# Substitutions in a minibinder against ribosomal RNA large subunit methyltransferase H

The target was ribosomal RNA large subunit methyltransferase H from Zymomonas mobilis subsp. mobilis.

Target sequence: MKIHIIARGRIGRSPEGELVERYMKRLSWPYRITELPDRASNAPLPPAPPHSITVAMDEKGKTWRSMEFAQKIGNWQDEGRSEIRFLIGAADGLREEERAAADMYFAFGAATWPHMLARAMLAEQLWRASAILSGHPYHREG

Starting binder: VARPLTPEEIERGLAVLRKVVRAYARSYPDSPNVPDFWAIIESRGREPEGKEVLAEWYNANLR

Predicted structure:
């Protein structure tokens, strides 16, 4: 099973980018990050692989505790899902077509999150989910 | 390119972001990485590249 973060906008050498790299390196899953242009080209999303799940990061999505998030990923792995895709929009959010392509929506609470910070927060939650599913003792509840 | 923020708009944007990080910390009380997110917020109010990111988000969400 692979993790694929698909995010609009260049993160560069920002503090958020350093955190993303630090957290993603520690995952037990293979992963890929695709950065798409945020305005000029309207580049389409990469096509979804067979048996994939697409999760949109959206402020109106559900907020899961780390244990619940880990359980969802574990269930998708047990179902034989090949890839879990996480979509993060530009500063103005995801496009309607991108939202429509998602299987579900996830949020870090009720507030509107900055798109770069959302990348770092997602990377941390993926790391915690990886630790939970591997039985790592540092996390007890979510 | 986003319109630059005034000092008052920077402070308003930072106040919203601090509420966002506090909400994250309440949702994930066991996260050891919340201090990293605070450091990001403080750099956005201070550094030129951080201010540009803040301005883009502010203009899209808080205007």
């Amino acid at each position: 099973m692979k993790i694929h973060i698909i995010a609009r906008g260049r993160i560069g050498r920002s503090p958020e980018g350093e955190l993303v790299e630090r957290y993603m390196k520690r995952l037990s899953w293979p992963y890929r990050i695709t950065e798409l242009p945020d305005r000029a080209s309207n580049a389409p999303l990469p096509p979804a692989p067979p048996h994939s799940i697409t999760v949109a990061m959206d402020e109106k999505g559900k907020t899961w505790r780390s244990m619940e998030f880990a359980q969802k990923i574990g269930n998708w792995q047990d179902e034989g899902r090949s890839e879990i895709r996480f979509l993060i929009g530009a500063a103005d959010g995801l496009r309607e077509e991108e939202r429509a392509a998602a299987d579900m929506y996830f949020a870090f609470g009720a507030a509107t999150w900055p798109h770069m910070l959302a990348r770092a927060m997602l990377a941390e939650q993926l790391w915690r989910a990886s630790a939970i599913l591997s039985g790592h003792p540092y996390h007890r509840e979510g | 390119v986003a319109r630059p923020l005034t000092p008052e708009e920077i402070e308003r944007g930072l106040a919203v972001l601090r509420k966002v990080v506090r909400a994250y910390a309440r949702s994930y009380p066991d996260s050891p990485n919340v201090p990293d997110f605070w450091a990001i917020i403080e750099s956005r109010g201070r550094e030129p590249e951080g201010k540009e990111v803040l301005a883009e988000w502010y203009n899209a969400n808080l205007r």

All structures and binding effects described here were predicted by computation, and none was measured in a laboratory.

## Variant 1: E56F

With E56F, in the binder's third helix, computed binding fell far below that of the starting design. The glutamate had sat near a like charge, target D38, so removing it might have seemed helpful. With phenylalanine, however, the binder could not be placed reliably on the target. The ring may have been too bulky, but there were no dependable contacts to confirm this. The starting design remained the current lead.

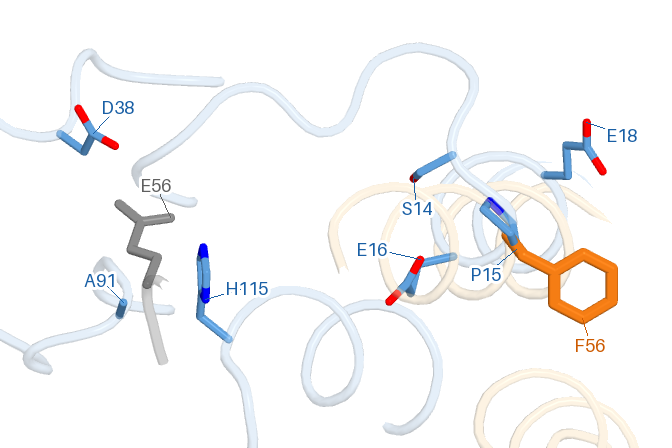
E56F laid onto the starting design's pose, with the old side chain in gray, the new one in orange and target residues, including D38, A91 and H115, in blue. These views use one predicted model apiece and draw its polar contacts as dashes; some don't hold up in repeat predictions, and the text doesn't count them.

## Variant 2: E56A

E56A scored about level with the current lead and was not kept. Alanine removed the charge near target D38 and only grazed target A91, while binder D36 and F37 lost their contacts with target Y23. Any relief of repulsion was apparently small or offset by those losses.

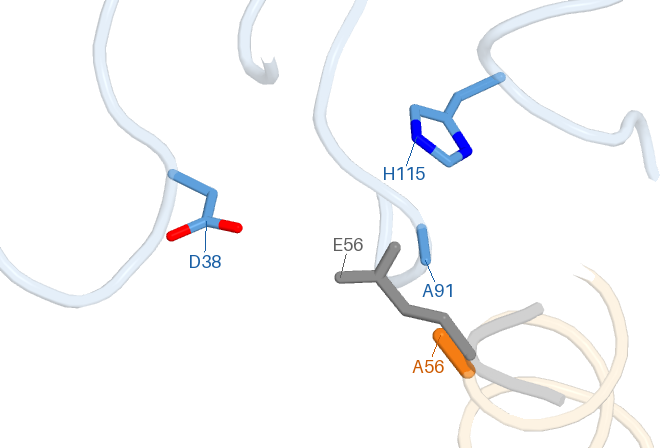
E56A beside target D38, A91 and H115.

## Variant 3: S27I

The modelled interaction got stronger with S27I, in the first helix. Serine had made only marginal contact with target T63, whereas isoleucine packed against both T63 and F108. A branched hydrocarbon probably covered this partly nonpolar patch better than a small hydroxyl did. Elsewhere, the hydrogen bond to target Y23 passed from binder D36 to N33, and binder F37 lost contact with target Y23 and E124. This variant became the current lead.

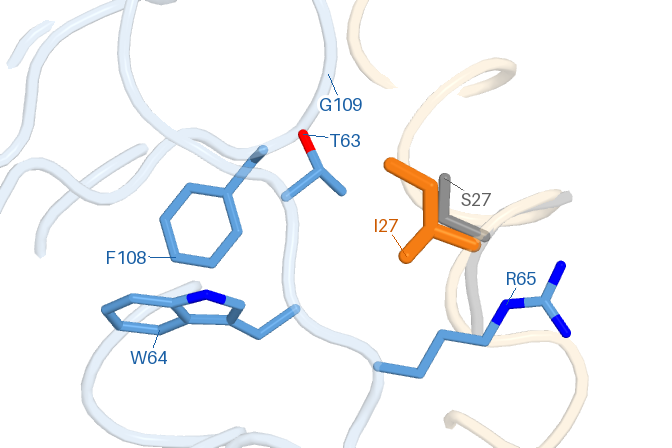
S27I with target T63, W64, R65, F108 and G109.

## Variant 4: E56A

On the background of S27I, E56A left computed binding essentially unchanged. The glutamate had only brushed target A91, and alanine made no consistent contact. Binder I27 gained a backbone hydrogen bond to target R65 and binder F37 regained target E124, without evident benefit. The substitution was set aside.

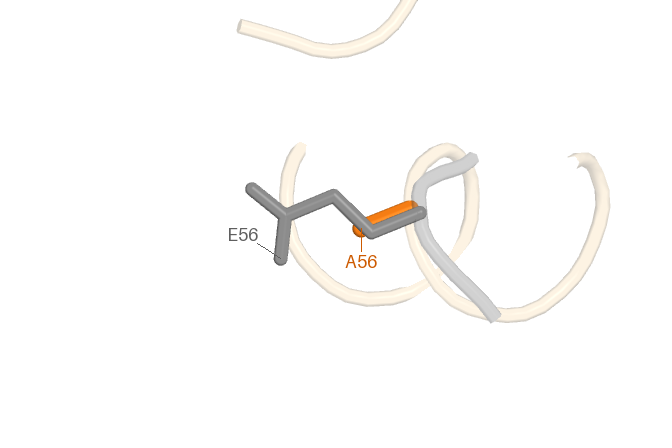
E56A, with no target residue close enough to be drawn.

## Variant 5: Y28N

Y28N, in the loop after the first helix, was inferior by the score. Tyrosine had hydrogen-bonded to the backbone of target W64 and rested against W64, R65, F108 and Q125. Asparagine formed hydrogen bonds to target S66 and Q125 instead, and binder Y24 gained contacts nearby. These apparently could not replace the broad surface and reach of the aromatic side chain, so Y28 stayed.

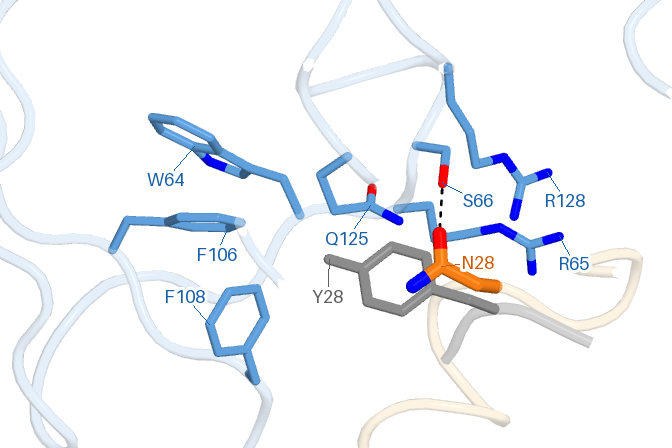
Y28N among target residues including W64, R65, S66, F108 and Q125.

## Variant 6: V16Y+R44Y

The double substitution V16Y+R44Y scored far above the current lead. In the first helix, V16 had lacked any steady contact, while Y16 reached target T112, packing against it and hydrogen-bonding to its backbone. In the second helix, R44 had formed a salt bridge with target E16, which Y44 replaced with a hydrogen bond and packing.

Binder P32 also gained contact with target W127, and binder F37 with target E124, while binder V20 and I27 lost their packing against target W113 and F108, respectively. Tyrosine's combination of a ring and a hydroxyl plausibly suited either site, but neither substitution was tested alone, so the credit could not be divided. Both were carried forward.

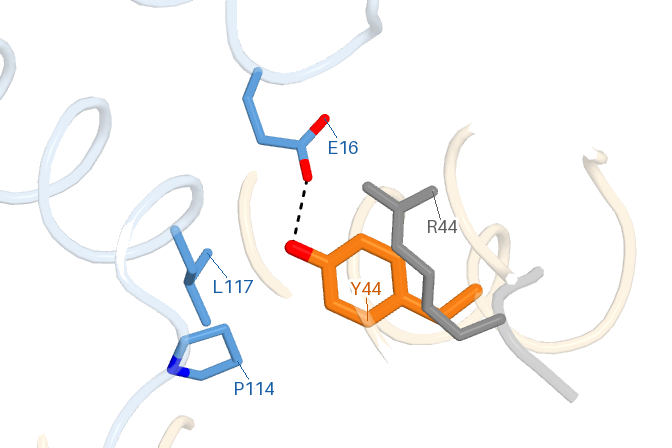
R44Y, one of the paired substitutions, with target E16, P114 and L117.

## Variant 7: Y24Q

Computed binding went down with Y24Q, in the first helix. The tyrosine had lain against target F108 and M121 and hydrogen-bonded to E124 and Q125. Glutamine kept M121 and reached target W113, but lost F108 and both bonds. Binder V20 and V21 gained packing, while I27, P32 and F37 each lost some. The loss of a ring from this hydrophobic patch was a likely cause, and Y24 was retained.

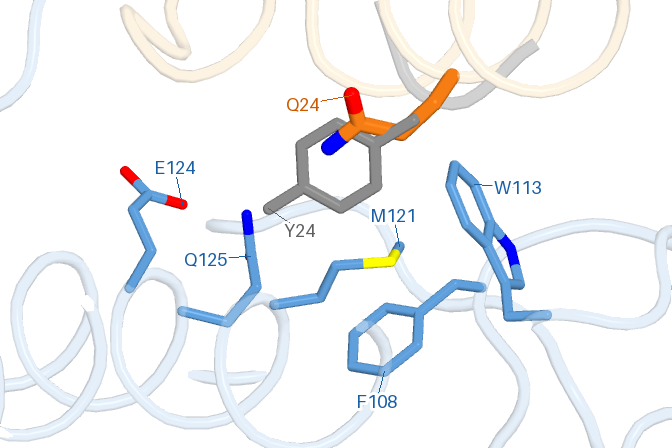
Y24Q with target F108, W113, M121, E124 and Q125.

## Variant 8: Y28N

Retested alongside the two added tyrosines, Y28N made the modelled interaction weaker and was dropped. Asparagine again exchanged the ring's packing and the bond to the target W64 backbone for hydrogen bonds to target S66 and Q125. The surrounding contacts shifted differently this time, which suggested that the shared penalty came from losing the tyrosine itself.

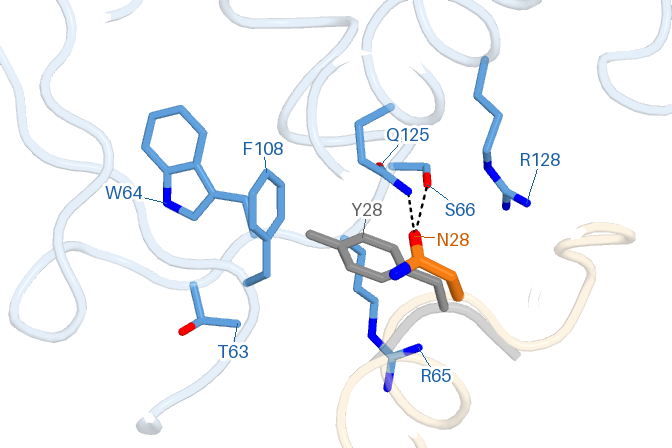
Y28N near target residues including T63, W64, R65, S66 and Q125.

## Variant 9: E56H

E56H made no appreciable difference to the score and was not adopted. In the current lead, glutamate lay against target A91 and near D38, while histidine only skimmed A91. As with alanine, removing the negative charge brought no gain, so the apparent repulsion probably cost little.

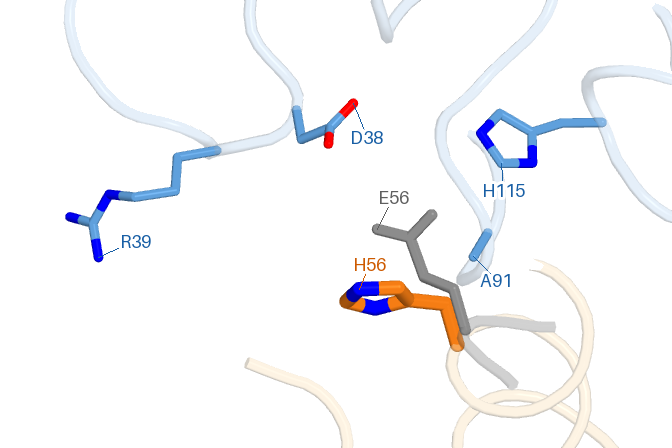
E56H beside target D38, R39, A91 and H115.

## Variant 10: N33I

Predicted affinity held steady with N33I, in the second helix. Asparagine had packed against target Y23 and E124 and hydrogen-bonded to E124. Isoleucine gave up the bond but extended the packing to target L19 and A120. The added nonpolar contact may have balanced the cost of placing a bulky hydrocarbon beside a carboxylate. The current lead was unchanged.

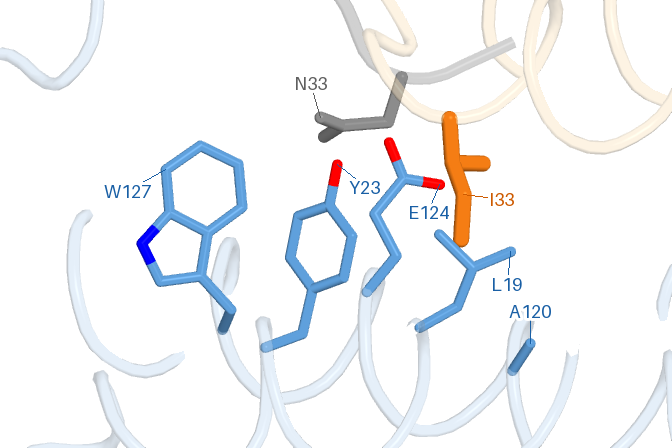
N33I with target L19, Y23, A120, E124 and W127.

## Variant 11: V20G

V20G, in the first helix, was superior by the score. Valine had lightly touched target A111, T112, W113 and M121, and glycine kept only faint contact with A111 and W113. Its neighbors changed more: binder L17 and V21 now packed against target W113, and binder Y16 shifted its packing from target T112 to A111.

Glycine usually destabilizes a helix, but here the missing side chain may have let the helix settle more closely against the target loop. V20G joined the current lead.

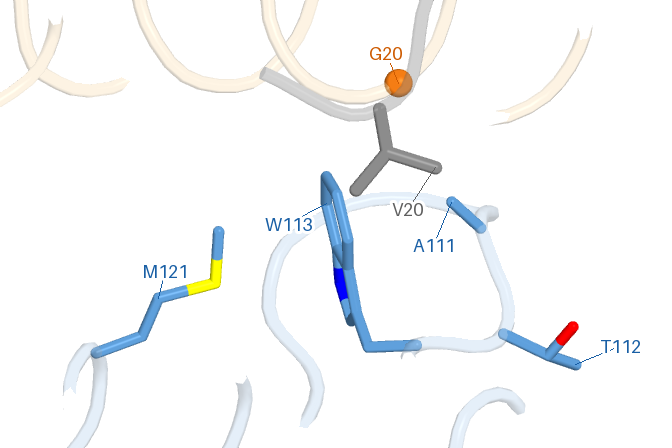
V20G facing target A111, T112, W113 and M121.

## Variant 12: N33A

Computed binding went up with N33A, which was carried forward. Asparagine had hydrogen-bonded to target Y23 and E124 in the current lead, and alanine packed against both without those bonds. Binder P32 gained contact with target Y23, while binder F37 lost target E124.

The contacts alone did not explain the gain. Alanine favors helices and costs less to remove from water than an amide does. Since isoleucine had been neutral on an earlier background, small size may also have mattered.

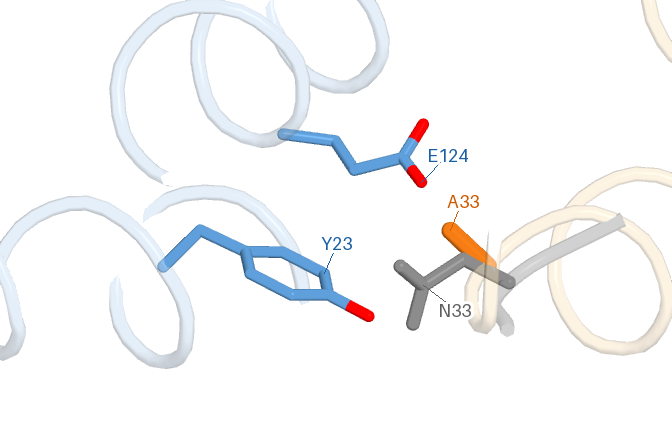
N33A next to target Y23 and E124.

## Variant 13: D36S

D36S, in the second helix, scored on a par with the current lead and was not kept. Serine preserved the packing against target L19 but lost the salt bridge to R22, and binder P32 lost contact with target Y23. The charge pair seemed to contribute little, as is common when water competes for both partners.

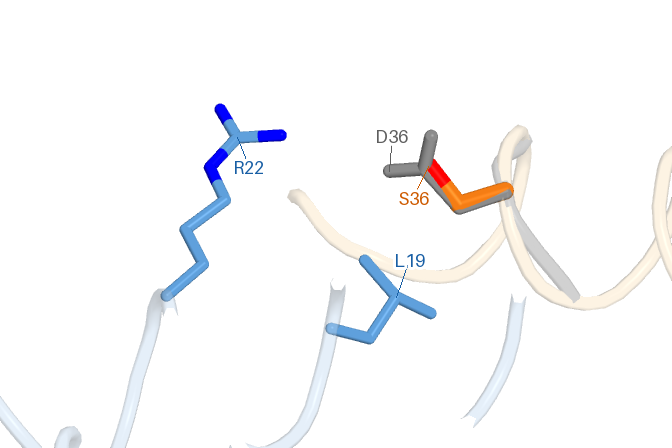
D36S with target L19 and R22.

## Variant 14: Y24F

The modelled interaction was about as strong with Y24F as without it. Phenylalanine kept the packing against target F108 and M121 and gave up the hydrogen bonds to E124 and Q125. Taken with the decline for Y24Q, this suggested that the ring mattered more than the hydroxyl. Tyrosine stayed in place.

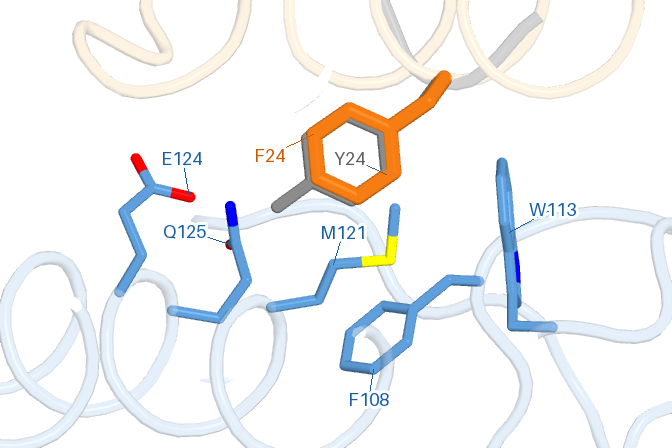
Y24F among target F108, W113, M121, E124 and Q125.

## Variant 15: I27L

I27L was expected to leave affinity much the same. Leucine lay against target T63 just as isoleucine had. Binder P29 and D30 gained contacts with target G142 and R140, respectively, while binder Y28 lost its packing against target W64. Either aliphatic shape appeared to serve, and I27 was retained.

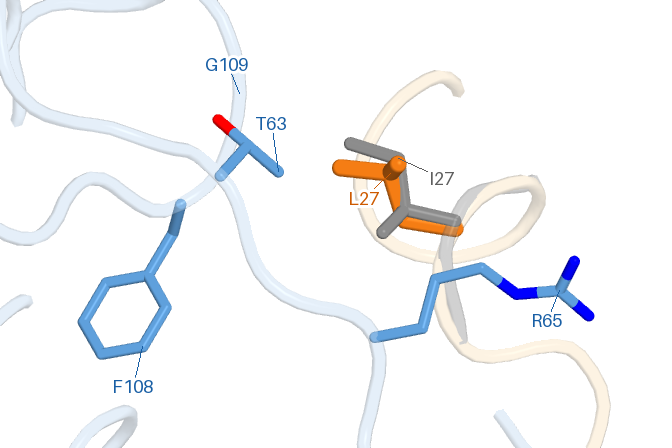
I27L with target T63, R65, F108 and G109.

## Variant 16: F37W

With F37W, in the second helix, computed binding hardly moved. Phenylalanine had occupied a hydrophobic patch formed by target L19, L117, A120 and M121. Tryptophan kept those contacts and added target E124, while binder P32 lost target Y23. The site seemed to accept a larger ring without rewarding it, so F37 stayed.

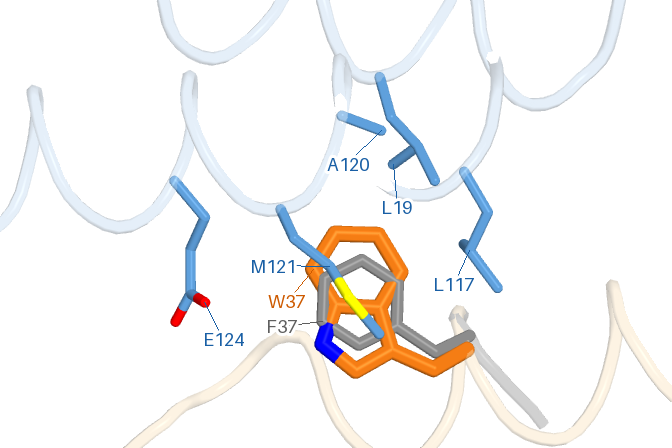
F37W against target L19, L117, A120, M121 and E124.

## The final design: V16Y+V20G+S27I+N33A+R44Y

The best design was variant 12, which carried V16Y+V20G+S27I+N33A+R44Y. It scored far above the starting binder, and its interface was predicted with confidence.

Final binder: VARPLTPEEIERGLAYLRKGVRAYARIYPDSPAVPDFWAIIESYGREPEGKEVLAEWYNANLR

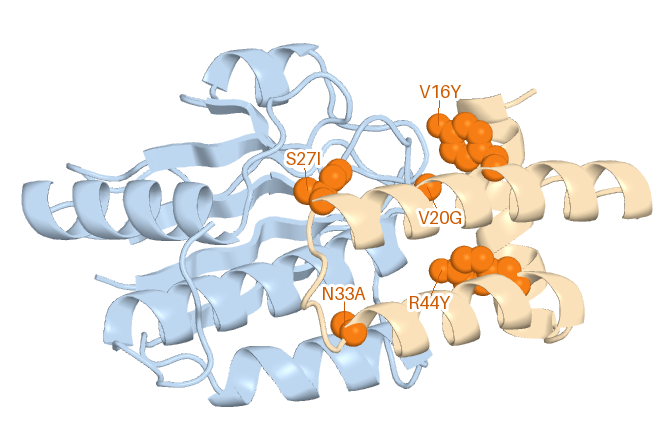
The final complex, with the target in pale blue, the binder in pale orange and the side chains that differ from the start as orange spheres.

## What the predictions favored

The predictions favored aromatic side chains at binder positions 24 and 28. Tyrosine or phenylalanine served at 24, against target F108 and M121, while Y28 covered target W64, R65, F108 and Q125. Beside them, position 27 did well with isoleucine or leucine against target T63. Tyrosines at 16 and 44 were favored as a pair, hydrogen-bonding to the target T112 backbone and to E16, respectively.

Small residues were preferred at two binder positions: glycine at 20, where the neighboring L17 and V21 met target W113, and alanine at 33, against target Y23 and E124. Position 37 took phenylalanine or tryptophan in the patch around target L19 and L117. Binder I40, W57, A60 and N61 also lined the modelled interface, but were never varied.

The substitutions to avoid, by these predictions, were polar amides in place of the rings at binder positions 24 and 28, and phenylalanine at 56. Replacing E56 with alanine or histidine gained nothing, and the salt bridge from binder D36 appeared dispensable. Overall, computed binding seemed to depend more on well-fitted packing than on any single hydrogen bond or charge pair.